User: The target is a thioesterase domain-containing protein from Rhodobacterales: MTGPVLKDETGAQRLLGYMLDLSDPAQGTVTLTVLPEHTNRTGRLHGGIVAALLDSAMGGAASLAWDDGGHYPVVTISMTVNYIASGAEGEHLTATGHVTGGGRKIKFCDGRLEAKGGRLIATATGTFKSVAPR

The starting design is a minibinder: SDEGLPPETVRRNKRLQRVMAPLLEARLAALEAEVDPDADNPEVAALELLIWAAYTYVDGEMSFAYLQKIVAASPRASRIYEEVKREAERLMQ

Predicted structure:
């Protein structure tokens, strides 16, 4: 079973315009086309937007590790982002997240944000917690 | 959004989830008594997902359309949901 492509599921997704794709069970994938609203006045992608894309990609991967439908509720406990290069208006970006470890209640993930051709914009690591009813 | 649904439909949808939630919780409790607490268990995760979805919908923090999408995305969750829904509907008669 492949996970769904999720767009406009949350206020943040609607506001930012990114798409979450969980169809590959091994990873979370987030795509964004950089718009002026995502940039500062010089056209450089805002670091907060970079973090949001990586958070969603890693959180999506964590969710998939608990439920193959990709809707298992998770919350970010911590995330570290390494900013490598700038994104620019008009670029098509892809963030990918993978589970690297954890257990029943906690998943550790890594993430990468790339532009076309694999140009690396940022990397991240994150810790995600189940918020299921216990 | 539930904005396009008649108010009576919204009330009925919420009542269904309020009846289903304790039934799902009972299934989870019974299963947890029998499984390894340290190992991933897909059945436990599906029950947790459905319980969370039921309460999130009842609390107004999720649309009914999104709840149905959650259920449809997972065959395990869908099977459990339909079983518990039938039980809940019998109780609501």
């Amino acid at each position: 079973m492949t996970g769904p492509v999720l767009k406009d599921e949350t206020g943040a997704q609607r506001l930012l315009g990114y798409m979450l794709d969980l169809s590959d069970p091994a990873q979370g994938t987030v795509t964004l086309t950089v718009l002026p609203e995502h940039t500062n006045r010089t056209g450089r992608l805002h670091g907060g937007i970079v973090a949001a894309l990586l958070d969603s990609a890693m959180g999506g991967a964590a969710s998939l590790a608990w439920d193959d439908g990709g809707h298992y509720p998770v919350v970010t406990i911590s995330m570290t982002v390494n900013y490598i290069a700038s994104g620019a208006e008009g670029e098509h970006l892809t963030a990918t997240g993978h589970v690297t470890g954890g257990g029943r209640k906690i998943k550790f993930c890594d993430g990468r944000l790339e532009a076309k051709g694999g140009r690396l914009i940022a990397t991240a690591t994150g810790t995600f917690k189940s918020v299921a009813p216990r | 959004s539930d904005e396009g649904l008649p108010p009576e439909t919204v009330r009925r949808n919420k009542r269904l989830q309020r009846v289903m939630a304790p039934l799902l919780e009972a299934r989870l409790a019974a299963l947890e008594a029998e499984v390894d607490p340290d190992a991933d268990n897909p059945e436990v995760a599906a029950l947790e997902l459905l319980i969370w979805a039921a309460y999130t919908y009842v609390d107004g923090e999720m649309s009914f359309a999104y709840l149905q999408k959650i259920v449809a995305a997972s065959p395990r969750a869908s099977r459990i949901y339909e079983e518990v829904k039938r039980e809940a509907e019998r109780l609501m008669q």

Where do they meet?

Reply: The binder's helices and a connecting loop face a site made mostly of target loops, around residues 66–73, 103–107 and 131–134. All structures and binding effects here come from evaluating computer-modelled interfaces, not from measurement.

User: The starting design is our incumbent. Its A73, in helix 3, rests on target G69, and the following loop residue, S74, grazes target D67, D68 and G69. Tell me whether A73→V + S74→V leaves binding better or worse.

Reply: Worse, by prediction, with no reliable pose. Two branched side chains may crowd this close approach to the target's loop.

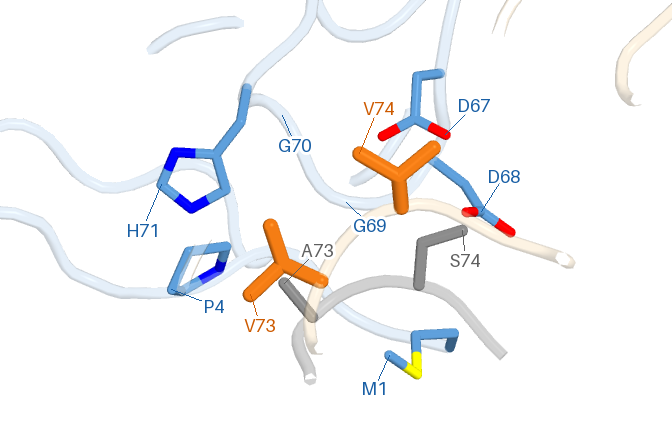
A73→V + S74→V on the earlier pose near target D67–G69, with old side chains gray, new ones orange and target residues blue. Each close-up shows one of several predicted models, with close polar atoms joined by dashes; the text goes by what most predictions agree on, which may be fewer bonds.

User: Would D36→E + A73→F bind any differently? Binder loop residue D36 has no steady contact, while A73 meets target G69.

Reply: Yes, more weakly in the model, and its placement is uncertain. Both larger replacements for A73 accompany losses, suggesting limited room, though neither is tested alone.

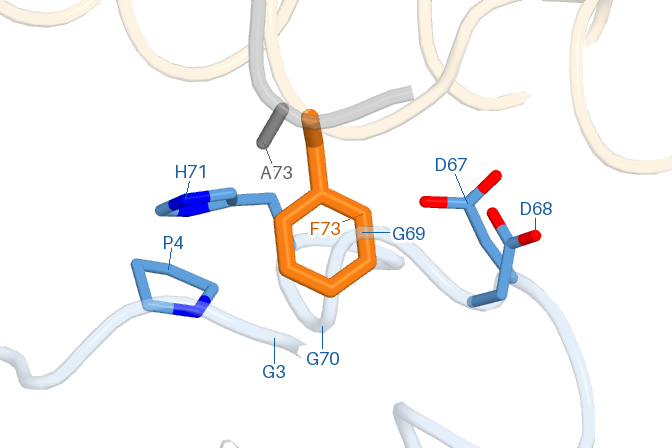
A73→F on the earlier pose, beside target G69 and H71.

User: How does P37→D + A45→I compare in affinity? The binder's loop residue P37 hydrogen-bonds through its backbone to target R104, and A45, in helix 2, brushes target W66 and Y72.

Reply: It is predicted to fall short of the incumbent, and no clear pose emerges. Isoleucine may be too bulky beside those rings, or losing proline may loosen the loop.

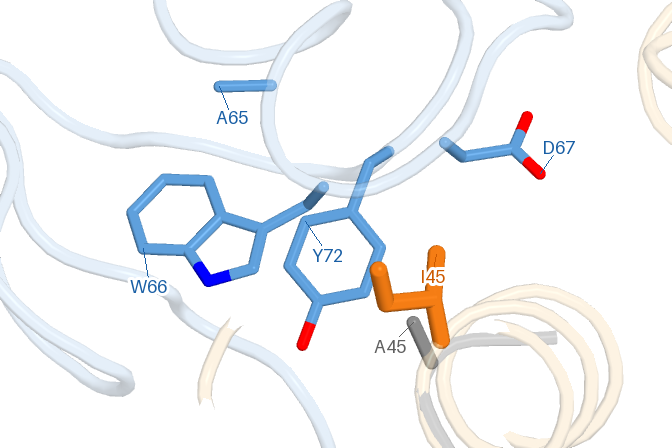
A45→I on the earlier pose, near target W66 and Y72.

User: Does L28→F + A72→P leave affinity intact? Neither L28 in helix 1 nor A72 in helix 3 steadily touches the target.

Reply: No, predicted affinity drops, without a dependable pose. Lost contacts cannot explain this, but proline lacks the backbone NH a helix needs and could distort helix 3.

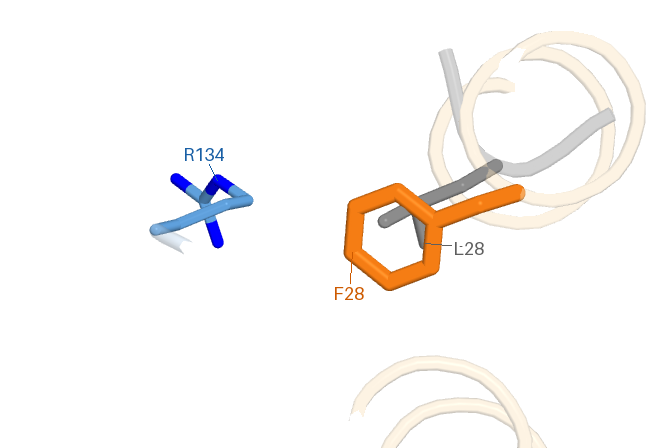
L28→F on the earlier pose, with target R134.

User: Would swapping to P37→N + D40→H improve our hit? P37 has its backbone bond to target R104, and D40, in the same binder loop, forms a salt bridge with target K107.

Reply: No, it is a predicted setback, with an unresolved pose. Histidine lacks aspartate's negative charge, so the pairing with K107 probably suffers.

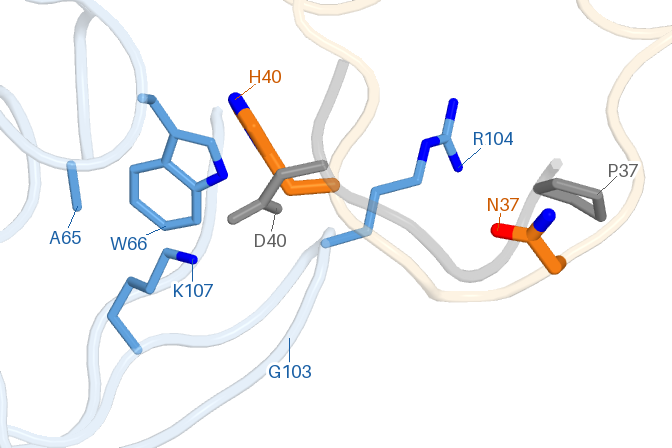
P37→N + D40→H, with target R104 and K107.

User: In helix 1, L28 has no steady partner and E32 forms a salt bridge with target R104. Is L28→D + E32→A better or worse?

Reply: Worse, as computed, with no trustworthy placement. Alanine cannot pair with arginine, and replacing leucine with a charge may also unsettle the binder's fold.

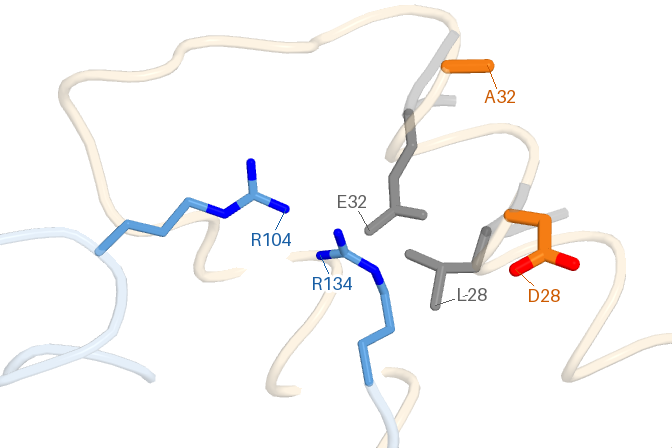
L28→D + E32→A on the earlier pose, with target R104 and R134.

User: E48, in helix 2, hydrogen-bonds to target Y72 and lies against it and P133; S74 skims the target's D67 loop. Would E48→Y + S74→R change binding?

Reply: Yes, the model has it binding more weakly, in no definite pose. Both replacements are larger and may not fit, and tyrosine removes an acid near target R104.

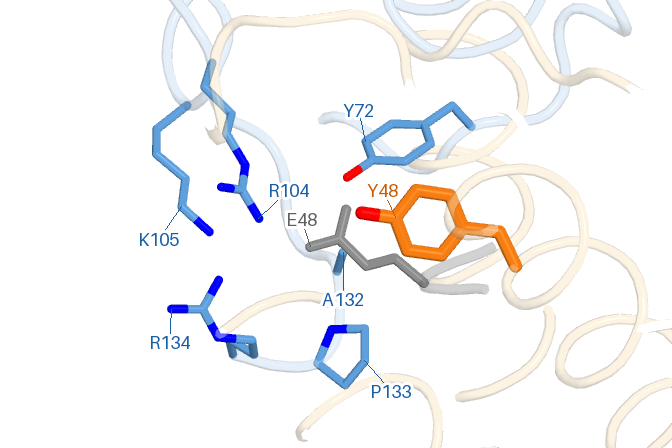
E48→Y on the earlier pose, among target Y72, R104 and P133.

User: How does P37→E + D38→E compare? P37 makes the backbone bond to target R104, and its loop neighbour D38 has no steady contact.

Reply: It outperforms the incumbent by a wide predicted margin and replaces it. E37 keeps the backbone bond, while E38 lightly touches target G103 and R104. Long acidic side chains may suit this basic patch, or the loop may settle differently without proline. The modest contact differences don't explain so large a gain, and neither change can be credited alone.

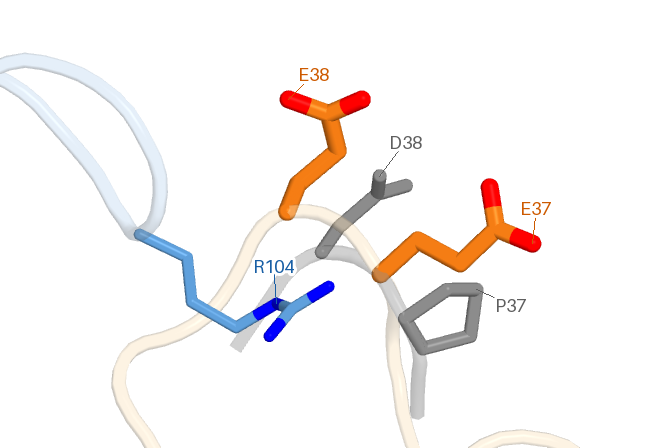
P37→E + D38→E, beside target R104.

User: In this incumbent, I51 in helix 2 sits against target P133, and Y66 in helix 3 touches and hydrogen-bonds to target E9. Does I51→V + Y66→F preserve affinity?

Reply: No, computed affinity drops sharply, and the pose becomes uncertain. Phenylalanine lacks the hydroxyl that can bond to E9, and valine has less reach toward P133; either could matter.

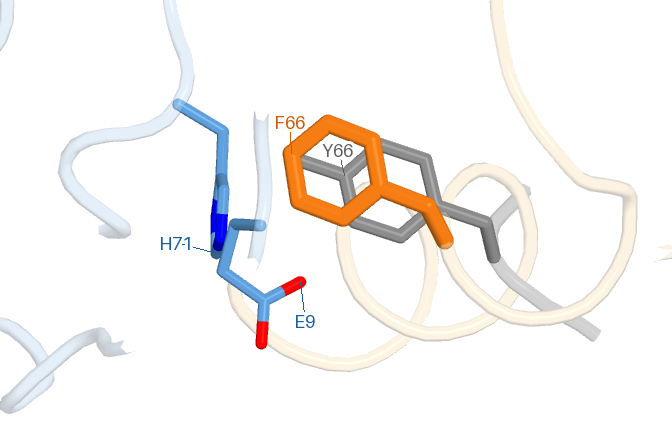
Y66→F, with target E9 and H71.

User: E32 forms a salt bridge with target R104, which binder loop residue A39 just grazes. Would E32→D + A39→T be an improvement?

Reply: No, a large predicted setback, with no convincing pose. Aspartate keeps the charge but may be too short, and branched threonine could disturb the loop.

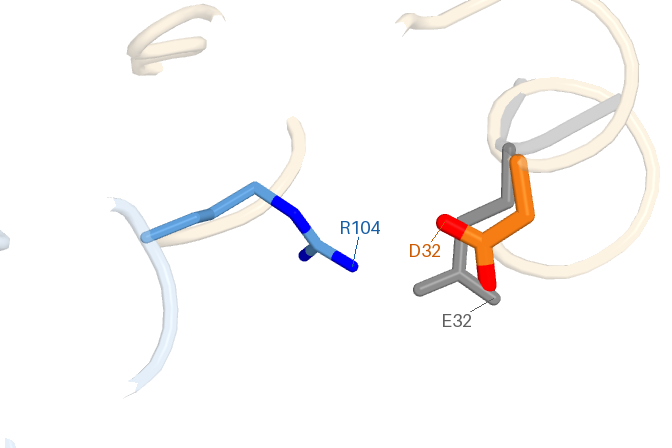
E32→D on the earlier pose, near target R104.

User: Tell me whether A39→M + E48→D is better or worse. A39 grazes target R104, while E48 now has a salt bridge to it, alongside its contacts with target Y72 and P133.

Reply: Much worse, by prediction, and not reliably placed. A shorter acid probably cannot reach all of E48's partners, though methionine might also crowd the loop.

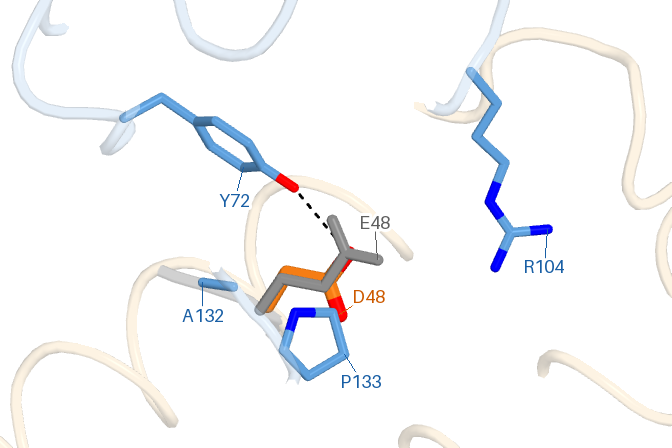
E48→D, among target Y72, R104 and P133.

User: D40 pairs with target K107, and W52, in helix 2, lies against target P73. Would D40→Y + W52→V bind differently?

Reply: Yes, far more weakly in the model, with no settled pose. The variant gives up both a charge pair and a broad ring suited to covering proline, either a plausible cause.

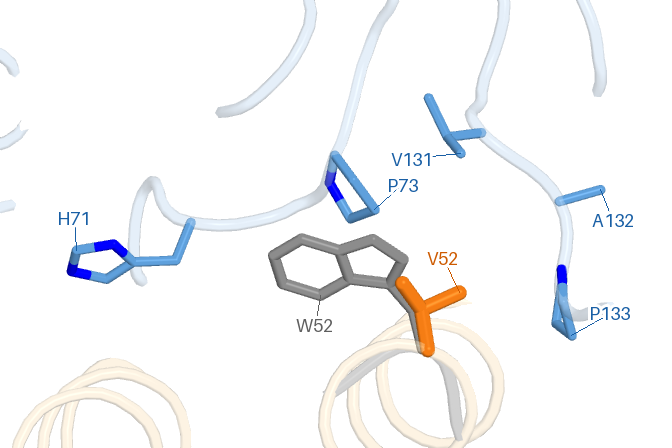
W52→V on the earlier pose, near target P73.

User: How does E25→R + E48→I compare? E25, in helix 1, has no steady contact; E48 engages target Y72, R104 and P133.

Reply: It falls far short in predicted affinity, and its placement is unclear. Isoleucine's side chain offers neither hydrogen bond nor salt bridge. Tyrosine, aspartate and isoleucine at 48 all accompany losses, suggesting that both length and charge matter.

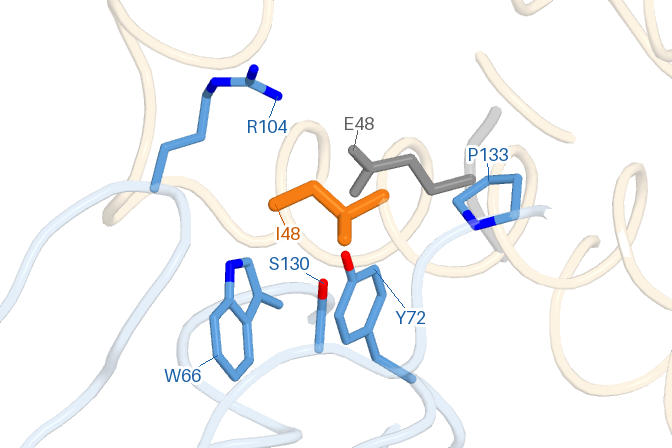
E48→I on the earlier pose, with target Y72, R104 and P133.

User: K69, in helix 3, forms a salt bridge with target E9, and S74 now hydrogen-bonds to target D67. Does K69→E + S74→N leave affinity intact?

Reply: No, expected affinity drops steeply, without a credible pose. Glutamate likely repels E9, and asparagine may not fit where serine does.

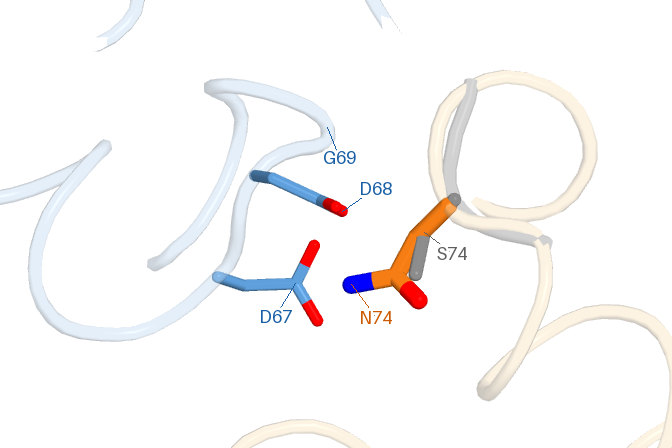
S74→N on the earlier pose, beside target D67–G69.

User: Q17, in helix 1, has no steady contact, and A45 now rests against target W66 and Y72. Would Q17→L + A45→S improve our hit?

Reply: Yes, it is a predicted improvement and becomes the incumbent. S45 keeps both contacts and adds a hydrogen bond to the backbone of target W66. Serine seems to offer a hydroxyl without the bulk of the earlier isoleucine. L17 still has no steady contact, but could help indirectly, for instance by stabilizing its helix.

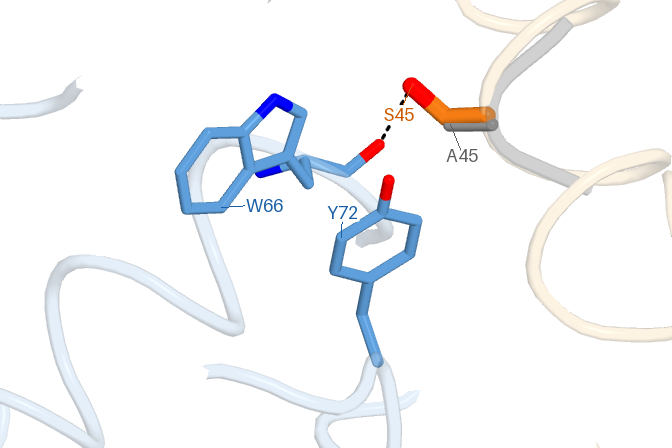
A45→S, against target W66 and Y72.

User: L49, in helix 2, leans on target Y72, and K69 pairs with target E9. Is L49→Q + K69→L better or worse than this incumbent?

Reply: Far worse, as modelled, with no dependable pose. Polar glutamine is probably a poorer partner for the ring, and leucine cannot form the salt bridge.

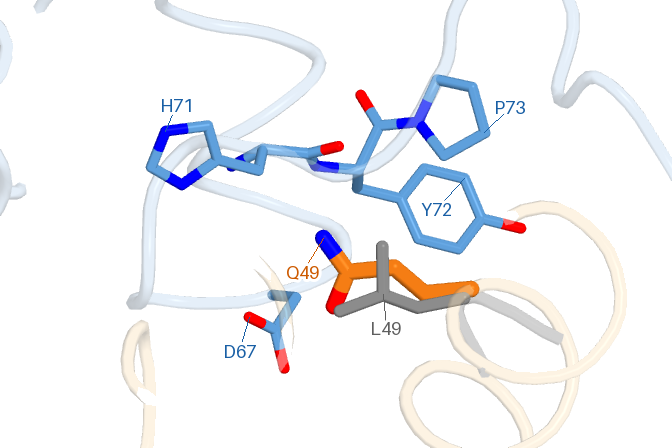
L49→Q on the earlier pose, near target H71 and Y72.

User: Would N41→D + K69→Y bind any differently? Binder loop residue N41 has no steady contact, and K69 has its bridge to target E9.

Reply: Yes, much more weakly, by prediction. D41 gains no steady partner, while Y69 lies against target L6 and H71. That packing apparently cannot replace the charge pair, which every replacement tried at 69 removes, although D41 may contribute.

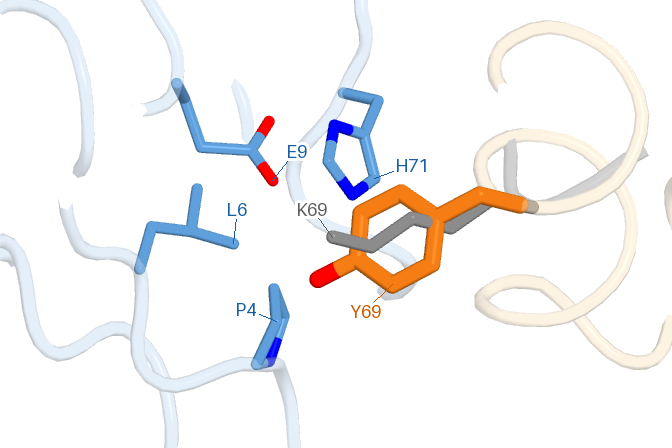
K69→Y, among target L6, E9 and H71.

User: E32 now only brushes target R104, and D40 still pairs with target K107. How does E32→V + D40→W compare?

Reply: Its computed affinity falls well short. V32 has no steady contact, and W40 lies against target W66 instead of pairing with K107. As with histidine and tyrosine at 40, the missing charge is a likely cost, though valine may also weaken helix 1.

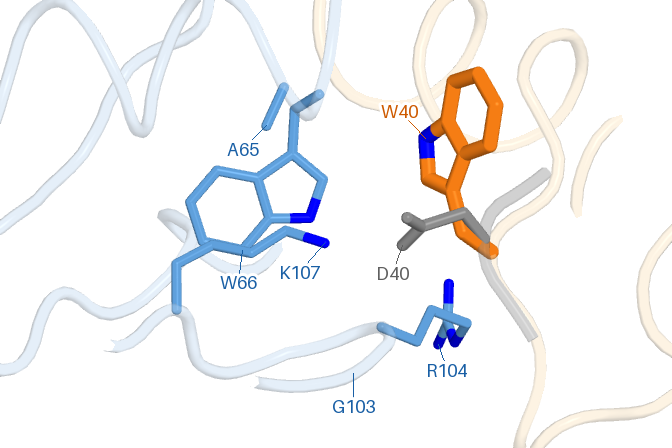
D40→W, near target W66 and K107.

User: Y66 hydrogen-bonds to target E9, and I70, also in helix 3, rests on target H71. Does Y66→H + I70→T leave affinity intact?

Reply: No, predicted affinity drops heavily, and no clear pose remains. Histidine may not reach E9, and threonine offers H71 less nonpolar surface.

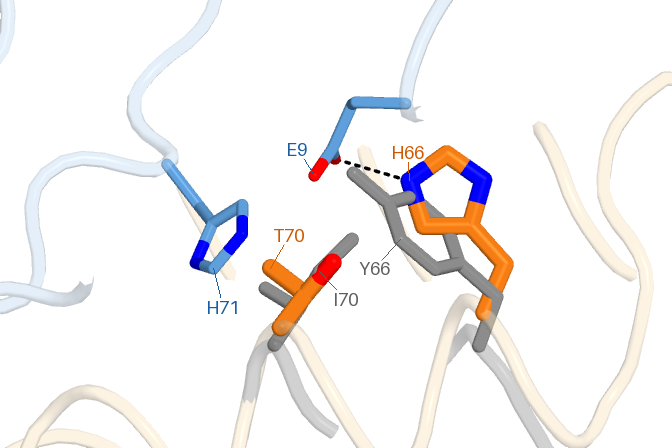
Y66→H + I70→T, with target E9 and H71.

User: Which design is best overall?

Reply: The one carrying P37→E + D38→E + Q17→L + A45→S. It is predicted to bind far better than the start, with a confidently modelled interface.

Its sequence is: SDEGLPPETVRRNKRLLRVMAPLLEARLAALEAEVDEEADNPEVSALELLIWAAYTYVDGEMSFAYLQKIVAASPRASRIYEEVKREAERLMQ

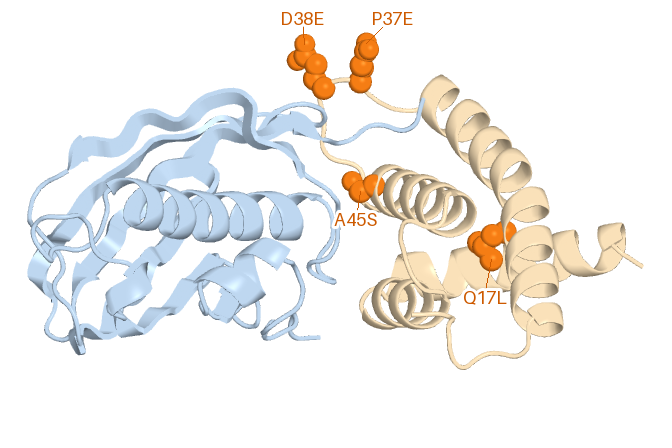
The final complex, with the target pale blue, the binder pale orange and side chains differing from the start as orange spheres.

User: What does this target want from a binder?

Reply: The predictions favor an acidic loop facing the target's basic patch, with binder D40 pairing with target K107, glutamates at 37 and 38, and the backbone of 37 bonding to target R104.

On helix 2, they favor a small hydroxyl at 45 for the backbone of target W66, and glutamate at 48 to hydrogen-bond to target Y72. Nonpolar L49, I51 and W52 cover target Y72, P133 and P73 respectively, and binder Y55 lies against target R134.

From helix 3 onward, binder Y66 and K69 supply a hydrogen bond and a positive charge for target E9, and I70 covers target H71. Small A73 and S74 fit against target G69 and D67, while binder P75 touches target M1.

The predictions argue against trading salt bridges for aromatic packing, shortening the binder's contact side chains, adding bulk at 45, 73 or 74, and putting proline inside helix 3. Since every variant pairs two changes, the preference at any single position remains an inference.